# Substitutions in a minibinder against an actinomycete L,D-transpeptidase

The target is an L,D-transpeptidase from Actinomycetes.

Target sequence: MTQAELARCPAESVACVDLAAHTAWLQRDGEVLTGPVEMLPGADTFKRPPGPDSSATPTGSFHVLRKDKDGYSTEFHEPMNHAVYFAPGGIAFHEGSLTTSSNGCIHLSAADATTFFDTLRIGDGVTVF

Starting minibinder: QNSEEDEERAIQELIAIYEMVKKGIMSMEEFEREGEAILKVYPSKKARKLYEKLKKELEKLLQ

Structure prediction before any mutation:
Amino acid sequence: MTQAELARCPAESVACVDLAAHTAWLQRDGEVLTGPVEMLPGADTFKRPPGPDSSATPTGSFHVLRKDKDGYSTEFHEPMNHAVYFAPGGIAFHEGSLTTSSNGCIHLSAADATTFFDTLRIGDGVTVF
Amino acid sequence: QNSEEDEERAIQELIAIYEMVKKGIMSMEEFEREGEAILKVYPSKKARKLYEKLKKELEKLLQ
């Protein structure tokens, strides 16, 4: 991970997501604790900014809002195990496919989703760029 | 759509951002922006009433 990439995530953020690189990491006071790890975000079938009709993962600064170890999406009828929600609309890190795009959530391997769930606390900063 | 689950989700998230402002993690401006986004996604009259109450409480605490 380059210094330029690391600098894009503020030191106060605990979770960082680089959408272009398809990576995420955990840090404390700007020091990387875990990662970078592979993730798969939501994708728009067309290259355009996220919007109300898009399944793209939103960019910006967020905070962990709630957690659900055994989450389930009633909208998409799929498990969302080790879910860490950080944006309104049910946008979360959770374990899921790294080859099939999400509807805006950030998919992690089962092992990495567990690590993110165990590390992140409600109120922790999440930066997606 | 399960409106009771949406109401519960809105309430949980509103309480979370309220506590973040009290702890100095979130600004009042961020609270208002995030609170309106939560209620847009999870519309509920009960959650809206809670939001307005929490907003007033924060305005008093931050005077």

All structures and binding effects described here are computed, not measured.

## Methionine 20 to leucine and isoleucine 38 to lysine

In the binder's first helix, Met20 rests against target His63 and Gly123; in the second, Ile38 lies against target Pro88. Replacing them with leucine and lysine is predicted to be strongly deleterious. The variant cannot be placed reliably on the target. Leucine's branching or a charge beside proline could be responsible, but the trial cannot separate them.

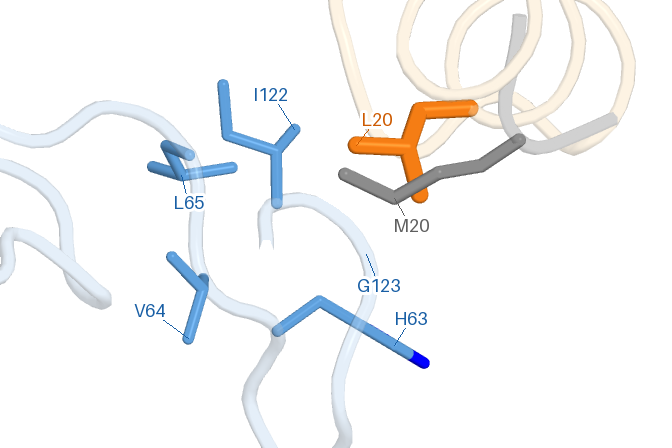
Methionine 20 to leucine, with the old side chain gray, the new one orange, and target residues, including His63 and Gly123, blue. Only one of the repeated predictions is pictured each time, with dashes for its possible hydrogen bonds; the discussion ignores those that don't recur across predictions.

## Arginine 9 to asparagine

Binder Arg9, in the first helix, presses against target Arg66, bringing two positive charges together. With asparagine here, predicted affinity rises. Asn9 keeps the contact, probably without the repulsion, and the substitution is carried forward.

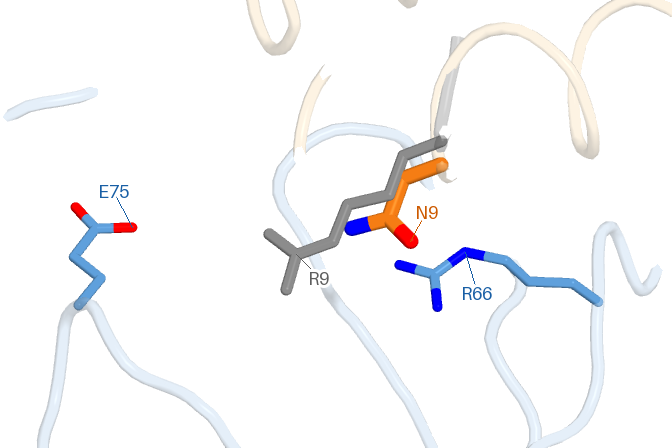
Arginine 9 to asparagine, with target Arg66 and Glu75.

## Methionine 20 to phenylalanine

This trial puts an aromatic ring in place of binder Met20, which meets target His63 and Gly123. It comes out behind the best design so far in the prediction. Phe20 retains both partners and adds target Ile122, but binder Ala16 loses contact with target Leu65. The rigid ring may fit less comfortably than flexible methionine.

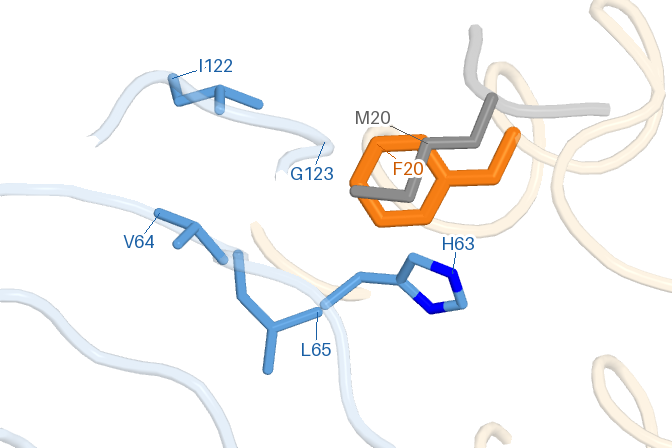
Methionine 20 to phenylalanine, with target His63, Leu65, Ile122 and Gly123.

## Glutamate 30 to tyrosine

Binder Glu30, in the second helix, only grazes target His63. Tyrosine at this position is predicted to be strongly deleterious. It brushes target Leu65 instead, an exchange of marginal contacts that does not explain so large an effect.

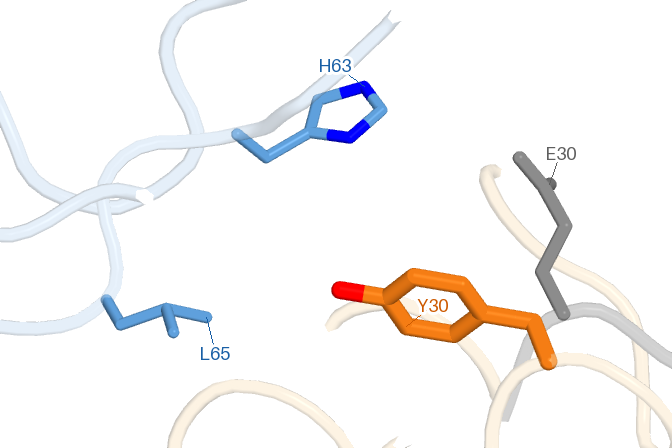
Glutamate 30 to tyrosine, with target His63 and Leu65.

## Isoleucine 25 to methionine

From the loop between these helices, binder Ile25 lightly touches target His63 and Gly123. Predicted affinity falls when it becomes methionine. Met25 sits more firmly against Gly123, so closer contact alone is not enough; the branched isoleucine may support the loop better.

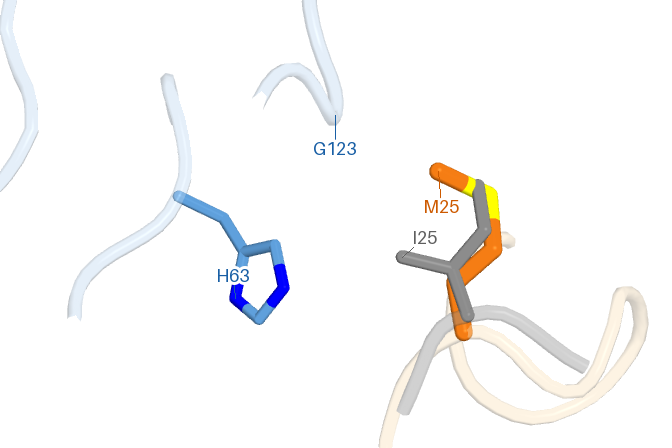
Isoleucine 25 to methionine, with target His63 and Gly123.

## Asparagine 2 to tyrosine

Near the binder's amino terminus, Asn2 makes glancing contact with target Thr74. A change to tyrosine is predicted to be neutral and is not retained. The ring finds no lasting partner, suggesting that this position contributes little.

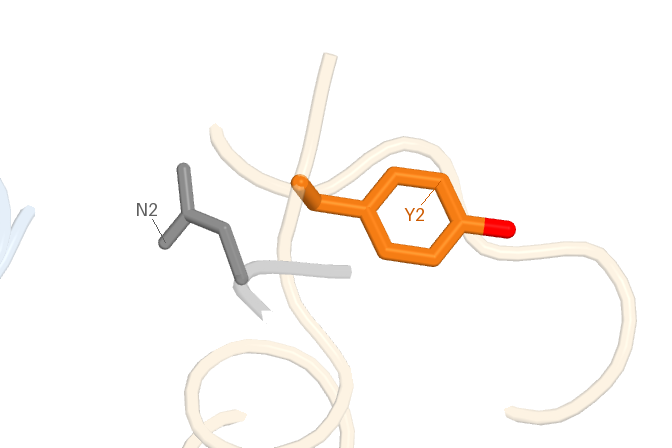
Asparagine 2 to tyrosine, with the old binder overlaid on the new pose and no target residue near enough to draw.

## Glutamate 5 to aspartate and tyrosine 42 to asparagine

Binder Glu5, in the first helix, skims target Tyr72 and Thr74, while Tyr42, in a loop, hydrogen-bonds to target Arg66 and the backbone of Gly90. The variant with aspartate and asparagine comes out ahead in the prediction, and both substitutions are kept.

Neither new residue holds a steady target contact, and binder Ala16 loses its contact with target Leu65. These losses do not explain the gain, and neither substitution can be credited alone. They do suggest that Tyr42's hydrogen bonds are dispensable.

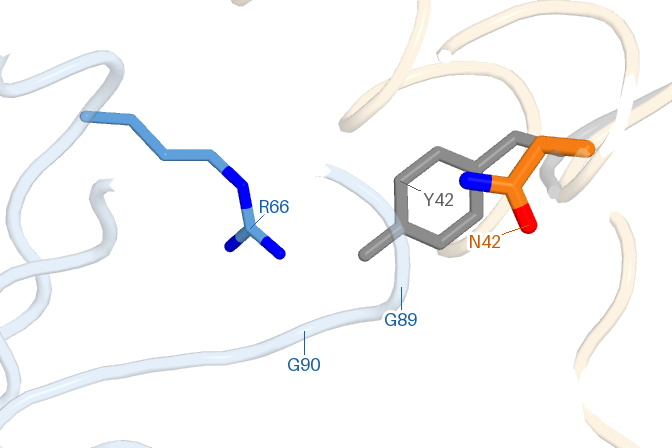
Tyrosine 42 to asparagine, with target Arg66, Gly89 and Gly90.

## Glutamate 34 to isoleucine

Binder Glu34, in the second helix, just reaches target Pro88. Isoleucine here is predicted to be beneficial and joins the best design so far. The contact remains slight, but a hydrocarbon side chain may be a better neighbour for the nonpolar proline ring than a carboxylate.

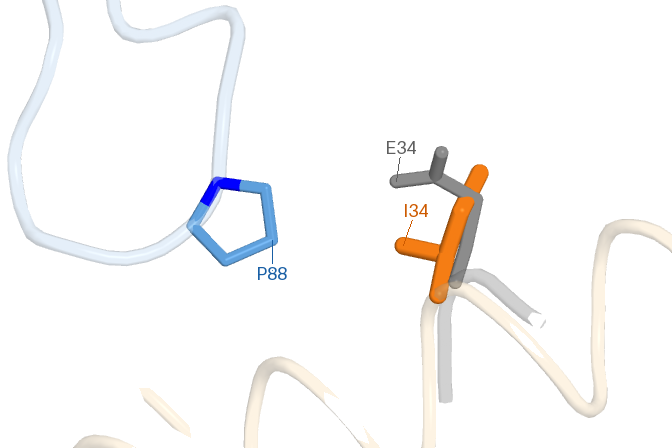
Glutamate 34 to isoleucine, with target Pro88.

## Glutamate 13 to valine

Binder Glu13, in the first helix, lies against target Leu65 and Arg66 and forms a salt bridge with the latter. With valine, predicted affinity falls sharply. No dependable binding pose emerges, probably because valine offers neither the charge nor the reach of glutamate.

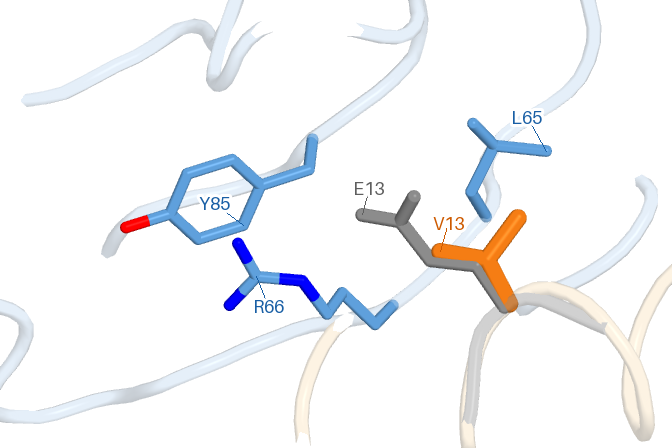
Glutamate 13 to valine, overlaid on the earlier design's pose, with target Leu65, Arg66 and Tyr85.

## Methionine 20 to alanine and alanine 37 to glutamate

Binder Met20 covers target His63 and Gly123, and Ala37, in the second helix, sits against target Pro88. Changing them to alanine and glutamate leaves the variant far behind in the prediction. Its placement is uncertain. Shortening residue 20 could leave a gap, and a larger, charged residue 37 could crowd the proline; either or both may matter.

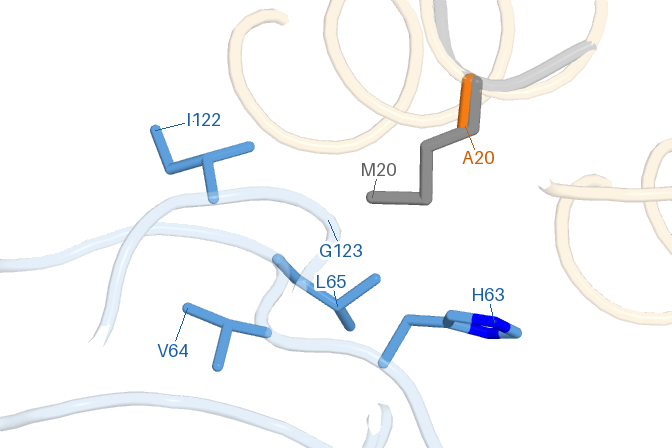
Methionine 20 to alanine, overlaid on the earlier design's pose, with target residues including His63 and Gly123.

## Methionine 26 to glutamate

Binder Met26, in the loop between the helices, leans on target His63. Glutamate in its place is predicted to be strongly deleterious. Glu26 maintains the contact and even adds a hydrogen bond to the histidine, but this probably cannot repay the cost of drawing a charged group out of water.

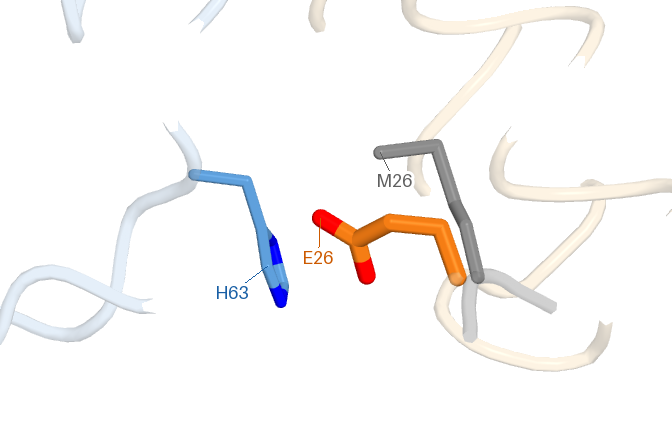
Methionine 26 to glutamate, with target His63.

## Glutamate 13 to methionine

Here methionine replaces binder Glu13, the neighbour of target Leu65 and salt-bridge partner of Arg66. Predicted affinity drops steeply, and the model finds no convincing arrangement for the complex. Methionine has ample reach, which points to the missing carboxylate as the likely cause.

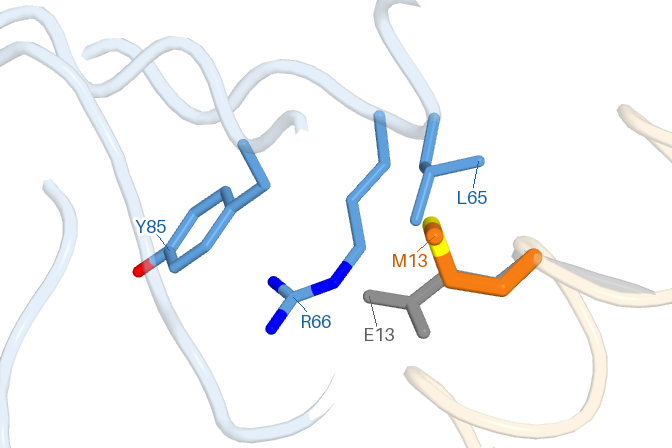
Glutamate 13 to methionine, overlaid on the earlier design's pose, with target Leu65, Arg66 and Tyr85.

## Glutamine 12 to glutamate and isoleucine 38 to leucine

Binder Gln12, in the first helix, brushes target Leu65 and Arg66, while Ile38 contacts target Pro88. Substituting glutamate and leucine is predicted to be neutral, and neither is adopted. Glu12 settles against Arg66 without a salt bridge, and Leu38 preserves the proline contact. Both may be tolerated, although opposing effects could cancel.

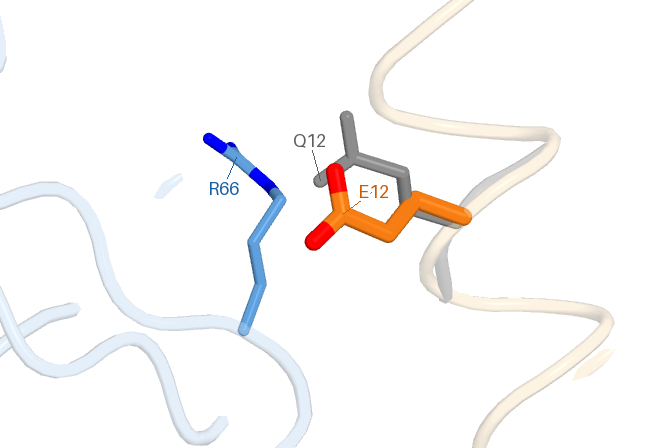
Glutamine 12 to glutamate, with target Arg66.

## Methionine 26 to aspartate

Aspartate now takes the place of binder Met26, which rests on target His63. The variant comes out far behind in the prediction. Asp26 hydrogen-bonds to the histidine but no longer lies snugly against it. Together with the glutamate result, this suggests that nonpolar cover matters more here than a hydrogen bond from an acid.

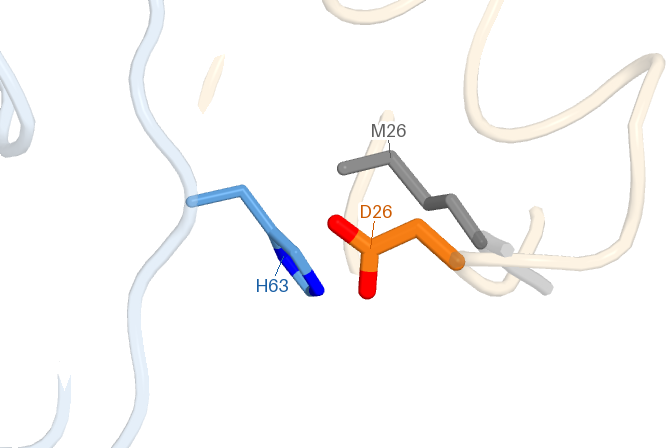
Methionine 26 to aspartate, with target His63.

## Isoleucine 34 to alanine and isoleucine 38 to valine

Binder Ile34 touches target Pro88 lightly, and Ile38 does so more fully. When they shrink to alanine and valine, predicted affinity falls. Both contacts persist, so the loss may reflect less nonpolar surface around the proline, though it cannot be assigned to either position.

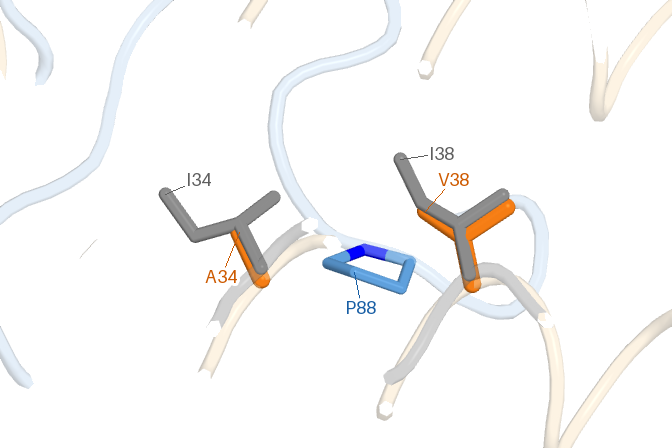
Isoleucine 34 to alanine and isoleucine 38 to valine, with target Pro88.

## Glutamate 13 to asparagine

This trial exchanges binder Glu13, which contacts target Leu65 and pairs with Arg66, for a shorter, neutral amide. The substitution is predicted to be strongly deleterious and yields no trustworthy pose. Polarity alone apparently cannot stand in for the salt bridge.

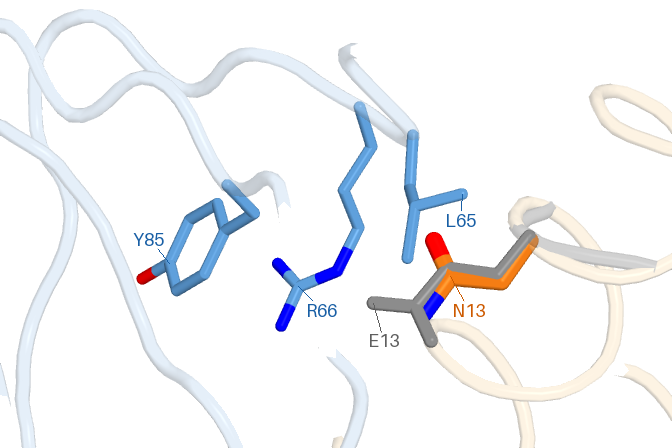
Glutamate 13 to asparagine, overlaid on the earlier design's pose, with target Leu65, Arg66 and Tyr85.

## Glutamate 13 to phenylalanine

Phenylalanine replaces binder Glu13 at its site beside target Leu65 and Arg66. The variant falls far behind in the prediction, with its position on the target unresolved. An aromatic ring can stack with arginine, but like every other replacement tried here it lacks the negative charge, the likeliest common explanation.

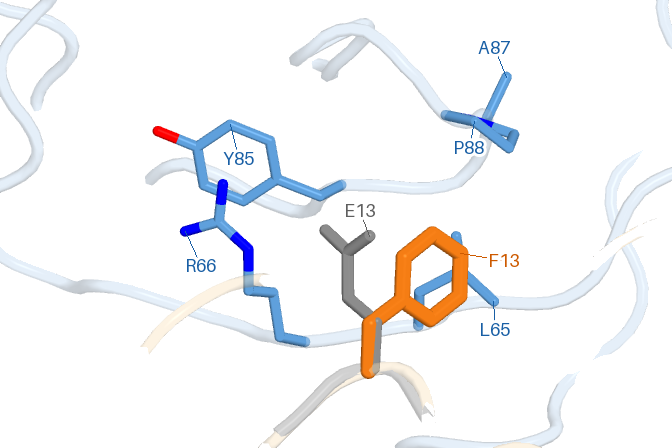
Glutamate 13 to phenylalanine, overlaid on the earlier design's pose, with target residues including Leu65, Arg66 and Pro88.

## The final design and what the target favors

The best design overall combines four substitutions: glutamate 5 to aspartate, arginine 9 to asparagine, glutamate 34 to isoleucine and tyrosine 42 to asparagine. It comes out far ahead of the starting design in the prediction, with a confidently modelled interface.

Final minibinder: QNSEDDEENAIQELIAIYEMVKKGIMSMEEFERIGEAILKVNPSKKARKLYEKLKKELEKLLQ

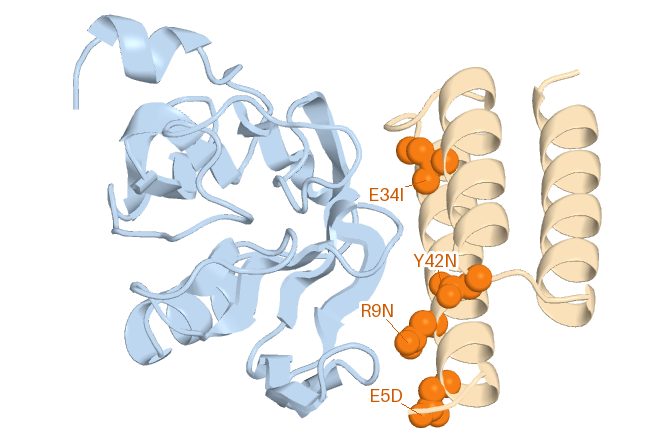
The final complex, with the target pale blue, the binder pale orange and side chains that differ from the start as orange spheres.

Opposite the target strand bearing Leu65 and Arg66, the predictions favor glutamate at binder position 13 for its salt bridge. At position 9 they prefer neutral asparagine, which hydrogen-bonds to Arg66 in the final model, over a second positive charge.

Around target His63 and Gly123, they favor flexible, nonpolar methionines at binder positions 20 and 26, with isoleucine at 25. At the target loop containing Pro88 and Gly89, the favored binder surface is also nonpolar: Ala37, Ile38 and the untested Val41, flanked by Ile34. Evidence for positions 37 and 38 comes only from paired substitutions.

The predictions argue against removing the charge at binder position 13, placing an acid at 26, introducing a ring at 20 or 30, and shrinking 34 and 38 together. Added contacts or hydrogen bonds are not sufficient in themselves; the modelled interface favors complementary charge at Arg66 and well-fitted nonpolar side chains on either side.